# Side-chain changes in a nanobody modelled against a Bacillota DUF4387 protein

Target, a DUF4387 domain-containing protein from Bacillota: MRLMDYAEVIRSKNASPFITTLDIFFSDGEKYQTVRDSEAITPQAIAELYKIPLEDVLGIWFVDECLGIKISFLKPVPSDDPTCADLYGAQQSSPLFELNID

Starting nanobody (VHH): DVQLQESGGGSVQAGGSLTLSCTASGLDSNLYVFGWYRQAPGKERELIATISPIGRTKYKDSVQGRFIITRDNTGDNTKSTVTLQMNRLKPEDTAVYYCNTVHAQTDEETWGQGTRVTVSS

Predicted complex (target, then binder):
């Protein structure tokens, strides 16, 4: 099963020009617990999935009260090209969709 | 409350060096990422360097190899000093330089007041 088969919402935002945040929310406590207990969401898994160094993963936080997972990692300083201001920021969540939860 | 205070700005001839300092206080953890931005006259503010809690640095291409960002945290993680060493300065580096920090967990952002750097030909 993939993360997208469990999660209600998977989204990204730019917390700043140098930090990407991923939010995962579940509508069902059993689905949330299944994903949390699977231990599939780790700094190593995020680093491999996003093709970044492990040390660029700033943290992963499981928030039981809202059935949510927050992930933050560093991104490179934007280029001088004014159109390069992270045009694809809203789609940075798509690598998470295919993450195996087993 | 996180507070940032910049210093070290001034005037220098092209080819010279300056060191900017940003003193951060009121930190609640080791989760703060710091950045230096600059805003040249008539231009948008731009991010030029970042440093993570563990010391990972990233630079804009235009300053790579000339600028060095470093940080020194107190052992209790309530204060930090972030430094931008600027070498081989060019007139194009003339700008107001701003220190910024973002808390990696809460996304809370804080800005300094800015310090002016002028590089003469």
């Amino acid at each position: 099963m993939r993360l997208m088969d469990y999660a209600e919402v998977i989204r990204s935002k730019n917390a700043s020009p140098f930090i990407t945040t991923l939010d995962i929310f579940f509508s069902d406590g059993e689905k949330y617990q299944t994903v949390r207990d699977s231990e599939a969401i780790t700094p190593q898994a995020i680093a491999e999935l996003y093709k970044i160094p492990l040390e660029d993963v700033l943290g992963i936080w499981f928030v039981d009260e809202c059935l949510g997972i927050k992930i933050s990692f560093l991104k490179p300083v934007p280029s001088d090209d004014p159109t390069c201001a992270d045009l694809y920021g809203a789609q940075q969540s798509s690598p998470l969709f295919e993450l195996n939860i087993d | 409350d996180v507070q940032l205070q910049e210093s070290g700005g001034g005037s220098v001839q092209a080819g010279g060096s300056l060191t900017l300092s940003c003193t951060a206080s009121g930190l609640d953890s080791n989760l703060y990422v710091f950045g230096w931005y600059r805003q040249a006259p008539g231009k948008e503010r731009e991010l030029i360097a970042t440093i993570s809690p563990i010391g990972r640095t990233k630079y804009k291409d235009s300053v790579q190899g000339r600028f060095i960002i470093t940080r020194d945290n107190t052992g209790d993680n309530t204060k930090s000093t972030v430094t931008l060493q600027m070498n081989r300065l060019k007139p194009e580096d003339t700008a107001v330089y701003y220190c910024n920090t973002v808390h990696a967990q809460t996304d809370e952002e804080t800005w300094g007041q800015g310090t002016r750097v002028t590089v003469s030909s």

The site on the target combined a hydrophobic surface (P17, F18, I19, L58, W61 and L74) with a loop running from K75 to D80. Its other charged residues were the basic K13 and K70 and the acidic E55 and D56. Numbering is sequential along each chain and follows no antibody scheme.

All structures were computed, and every outcome is a prediction drawn from a modelled interface, not a measurement. Each mutant was made from, and compared with, the best design so far, called the incumbent.

## S52G

S52G, in CDR2, left the modelled interface essentially unchanged, and the starting design remained the incumbent. The serine had only grazed target L58 and L74. Glycine still brushed L74, while binder P53 settled against target L58, so the serine side chain appeared dispensable.

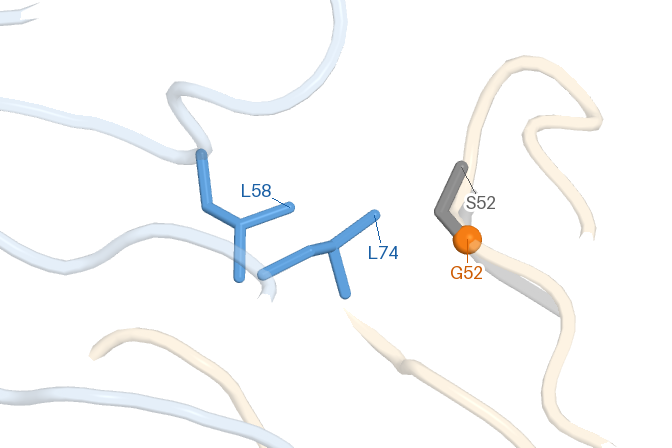
S52G near target L58 and L74, with the old side chain in gray, the new one in orange and target residues in blue. Here and below, any dashes link polar atoms that lie close in one sampled model; only those that persist from model to model count as bonds in the text.

## L31W

With L31W in CDR1, the modelled interface deteriorated sharply. The leucine had rested against target W61, whereas the mutant could not be placed reliably. The much larger indole may not have fitted beside the target's own tryptophan.

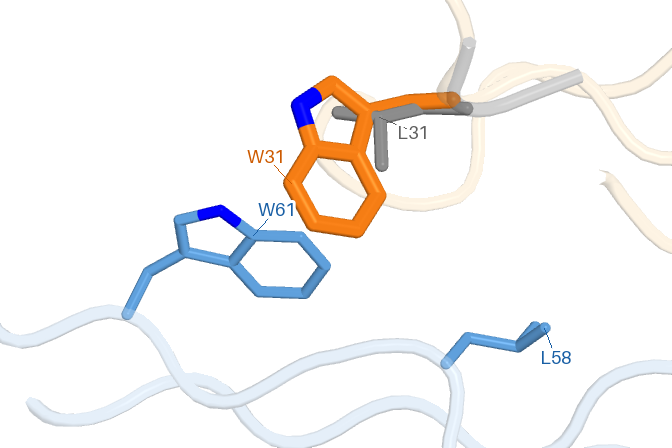
L31W beside target L58 and W61.

## L31A

L31A made little difference to the modelled interface and was not kept. Alanine gave up the contact with target W61, and binder Y37 lost target P17, but binder Q105 gained a hydrogen bond to W61. Position 31 seemed to tolerate losing bulk better than gaining it.

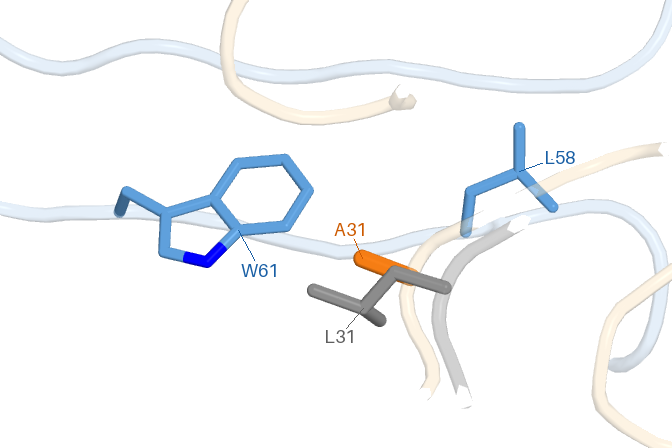
L31A beside target L58 and W61.

## K58D+Q105M

The modelled interface improved with K58D+Q105M, which became the incumbent. In CDR2, K58 had formed a salt bridge with target D56 and lain against L74 and K75. Aspartate instead touched target V77 and hydrogen-bonded to its backbone, a role suited to a short acceptor.

In CDR3, methionine preserved both glutamine interactions, the packing against target W61 and the backbone hydrogen bond to K70. The contacts shifted at position 58, but this mutant alone could not apportion the gain.

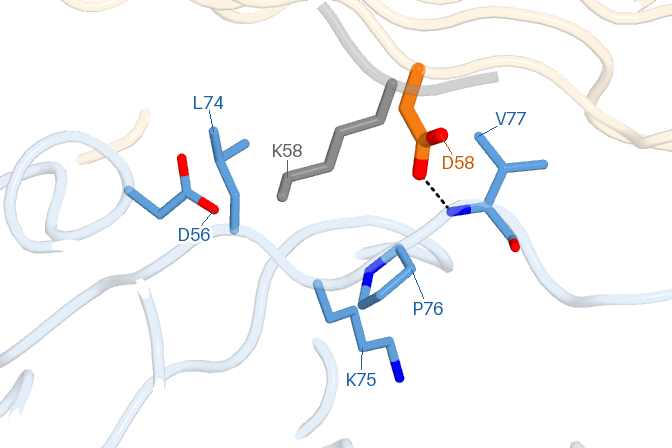
K58D with target D56 and L74 through V77.

## D58R

D58R caused a large deterioration of the modelled interface. Aspartate had bonded to the backbone of target V77; with arginine, no dependable arrangement emerged. A long cation cannot replace a carboxylate as a hydrogen-bond acceptor, which may explain the loss.

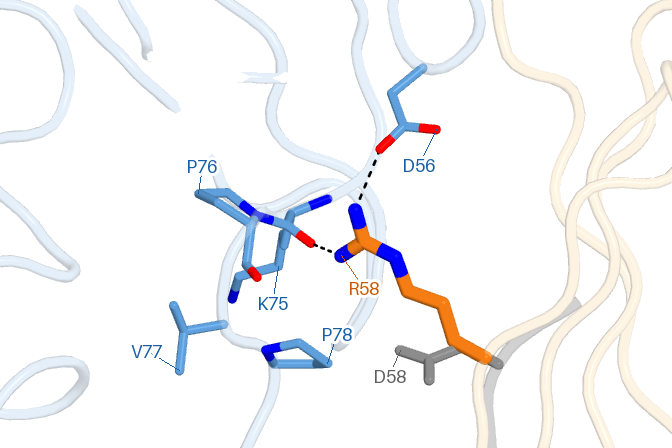
D58R with target D56 and K75 through P78.

## D107Y

The modelled interface deteriorated with D107Y in CDR3. Aspartate had made salt bridges with target K13 and K70 and touched A15. Tyrosine lay against target A15, T21 and K70, but this neutral packing apparently did not repay the lost charge pairing.

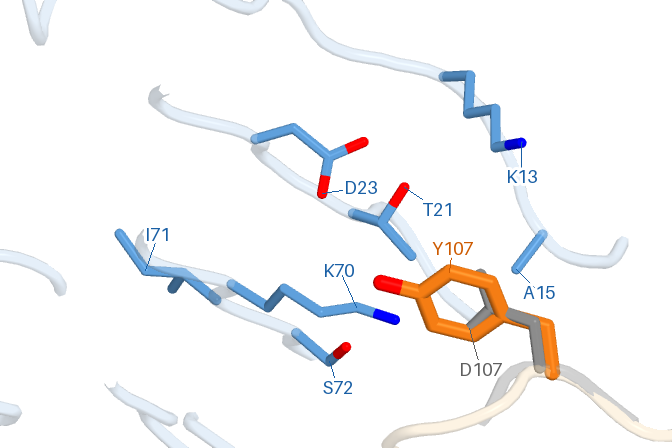
D107Y among target residues including K13, A15, T21 and K70.

## H103N+M105Q

Under H103N+M105Q the modelled interface held steady, and the incumbent stayed. Neither residue at binder position 103 had a consistent partner. The restored glutamine met target W61 and K70 just as methionine had, suggesting that the earlier gain owed more to D58, although H103N clouded the comparison.

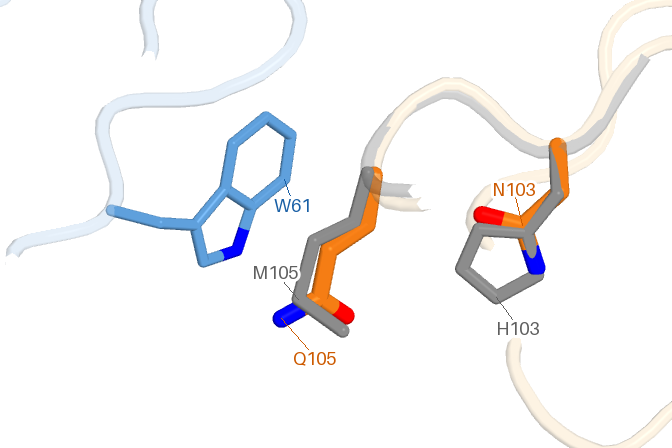
H103N+M105Q with target W61.

## D107R

After D107R, the modelled interface deteriorated severely, and the nanobody had no well-defined position. The change put a positive charge where aspartate had paired with target K13 and K70. Repulsion by those lysines would account for a heavier penalty than neutral tyrosine incurred.

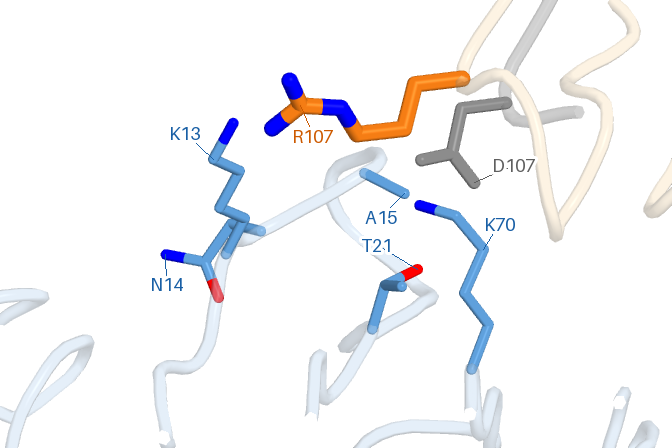
D107R near target K13, N14, A15, T21 and K70.

## S52R+V102R

S52R+V102R made the modelled interface deteriorate greatly. Binder S52 had scarcely reached target L74, while V102 in CDR3 had packed against F18 and I19. The mutant gave no trustworthy complex. A bulky charge probably suited this hydrophobic surface poorly, but the two changes could not be judged separately.

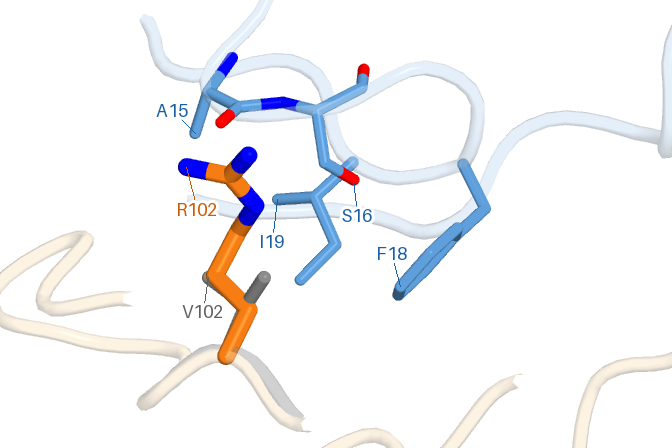
V102R laid onto the earlier design's pose, with target A15, S16, F18 and I19.

## T50W

T50W, in CDR2, improved the modelled interface and joined D58 and M105 in the incumbent. Threonine had contacted only target F18. Tryptophan kept that contact, extended to L74 and K75, and hydrogen-bonded to the K75 backbone. Binder L47 also gained packing against target P17, and binder D58 against target P76. The indole's broad face and NH donor seemed well matched to a spot where hydrophobic side chains adjoined accessible backbone.

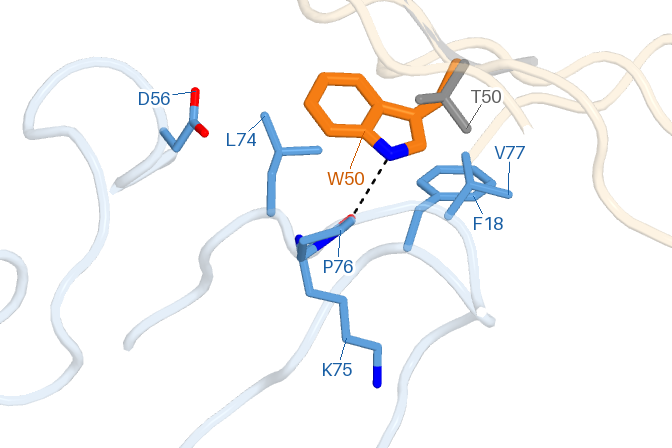
T50W with target F18, D56 and L74 through V77.

## P53S+I54V

The modelled interface was about the same with P53S+I54V in CDR2, and neither change was carried forward. Serine lost the proline's faint contact with target L58, and valine only skimmed target E55, where isoleucine had packed. A hydrogen bond from binder D107 to target T21 also disappeared. These contacts appeared to contribute little.

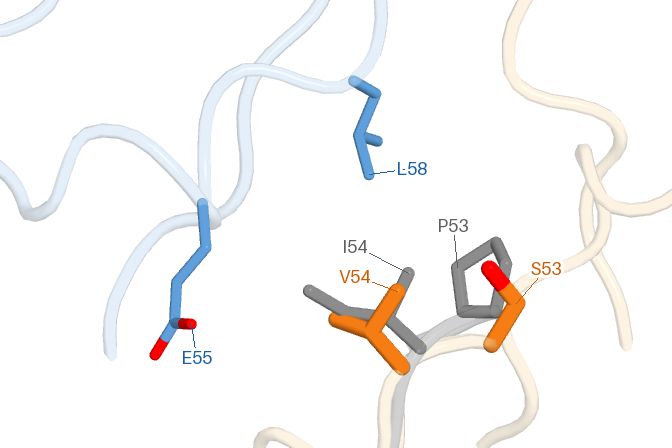
P53S+I54V near target E55 and L58.

## V33Y+G35S

A steep deterioration of the modelled interface followed V33Y+G35S in CDR1. V33 had nestled among target F18, I19, L58 and L74, and G35 had lightly touched F18. No reliable pose was found. Both changes added volume, so either might have crowded the target.

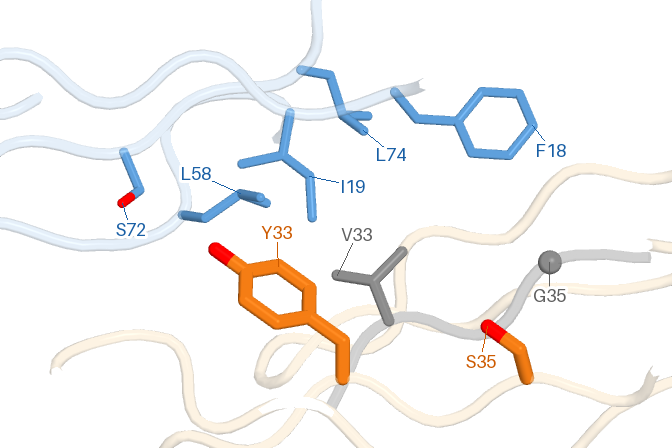
V33Y+G35S with target F18, I19, L58, S72 and L74.

## V33Y

With V33Y alone, the modelled interface again deteriorated sharply, leaving the placement unresolved. The tyrosine was therefore enough to do the damage without G35S. The hydrophobic target residues around the compact valine probably left no room for a phenol ring.

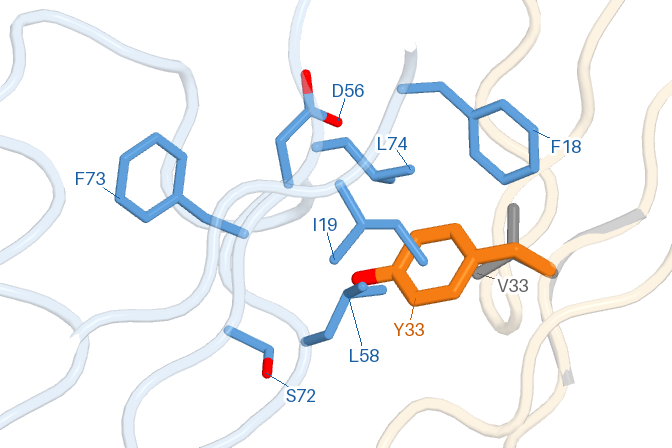
V33Y superimposed on the earlier design's pose, with target residues including F18, I19, L58 and L74.

## Y59H+A104Q

Y59H+A104Q led the modelled interface to deteriorate. Binder position 59 stayed in marginal contact with target V77. Q104 retained the alanine's packing against target L58 and backbone hydrogen bond to S72, and also reached target W61, which binder L31 no longer touched. Glutamine may have displaced the leucine, but L31A had shed that contact without evident cost, so the contacts did not clearly explain the result.

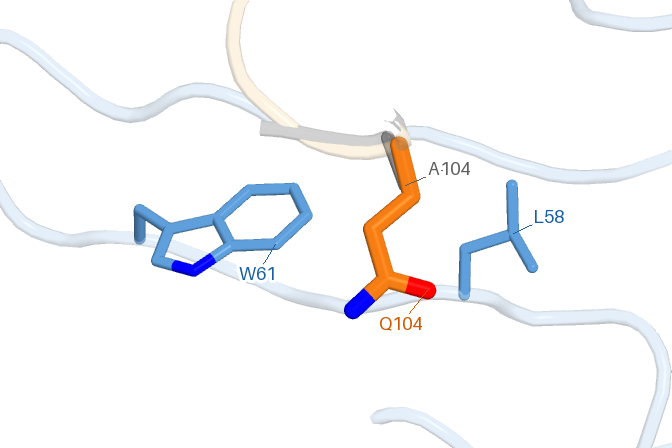
A104Q beside target L58 and W61.

## V102N

The modelled interface deteriorated markedly with V102N. Valine's packing against target I19 gave way to a hydrogen bond with the A15 backbone. Binder L47 also lost target P17, and binder W50 its packing against target K75. As asparagine is close to valine in size, the position seemed to need hydrophobic character.

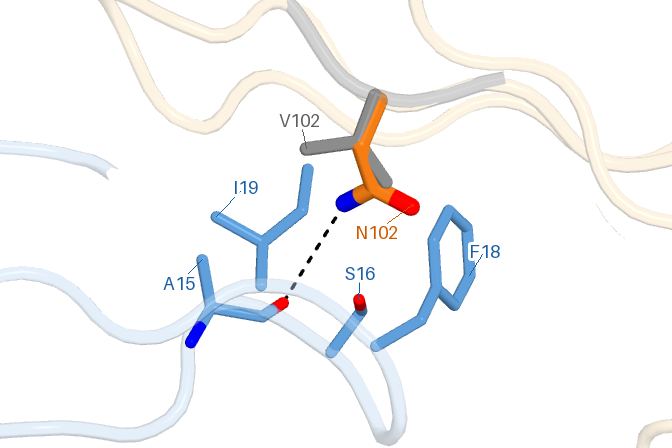
V102N with target A15, S16, F18 and I19.

## D58L

D58L brought a severe deterioration of the modelled interface. Aspartate had lain against target P76 and V77 and bonded to the V77 backbone, whereas the mutant could not be positioned with confidence. Leucine branches similarly but has no side-chain acceptor, suggesting that shape alone was insufficient.

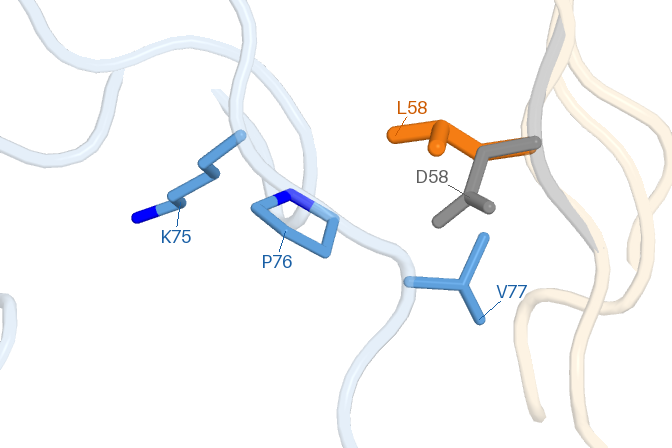
D58L laid onto the earlier design's pose, with target K75, P76 and V77.

## D58K

When D58K restored the original lysine, the modelled interface deteriorated greatly. Lysine merely brushed target K75, P76 and V77, without the backbone hydrogen bond. Binder L47 lost target V77, and W50 lost both its packing and its hydrogen bond with target K75. This reversal isolated the value of aspartate, at least alongside W50, and suggested that it helped seat its neighbours against the loop.

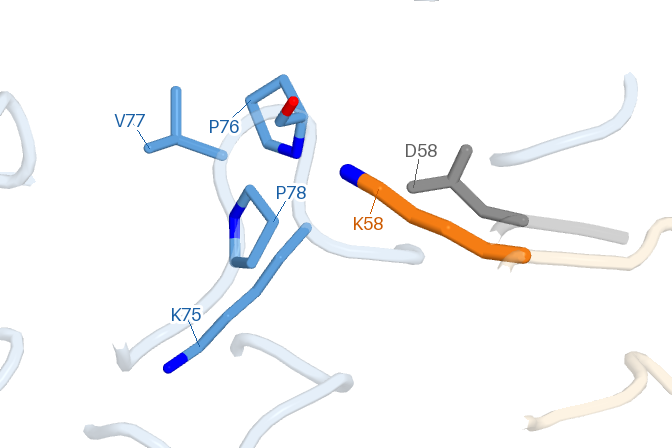
D58K with target K75 through P78.

## T50W+K58D+Q105M

The best design overall carried T50W+K58D+Q105M. Its modelled interface improved on that of the starting nanobody and was predicted with moderate confidence.

Final nanobody: DVQLQESGGGSVQAGGSLTLSCTASGLDSNLYVFGWYRQAPGKERELIAWISPIGRTDYKDSVQGRFIITRDNTGDNTKSTVTLQMNRLKPEDTAVYYCNTVHAMTDEETWGQGTRVTVSS

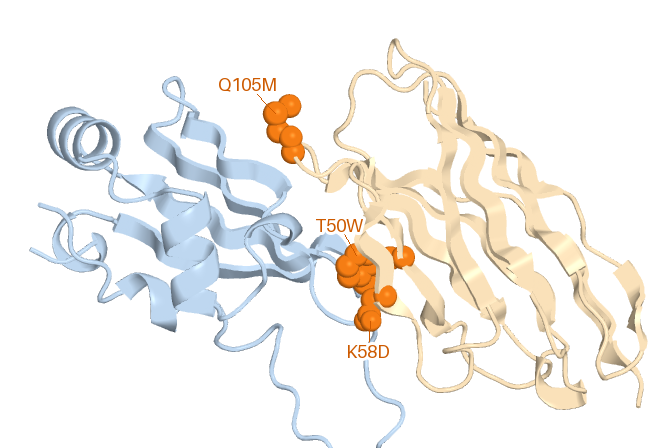
The final complex, with the target in pale blue, the binder in pale orange and the side chains of T50W+K58D+Q105M as orange spheres.

Against the target's hydrophobic surface around F18 and I19, the predictions favored compact nonpolar side chains, valine at binder positions 33 and 102. Extra bulk paid off at position 50, where tryptophan spanned target F18 and L74 and bonded to the K75 backbone. They also favored two binder aspartates with different roles: D58 as an acceptor for the backbone of target V77, and D107 as a counter-charge to target K13 and K70.

Binder positions 104 and 105 supplied backbone hydrogen bonds to target S72 and K70, with methionine and glutamine appearing similarly acceptable at 105. Smaller residues were tolerated at 31 and 52 through 54, without benefit. The predictions argued against large aromatics at 31 and 33, a polar residue at 102, lysine, arginine or leucine at 58, and removing or, above all, reversing the negative charge at 107.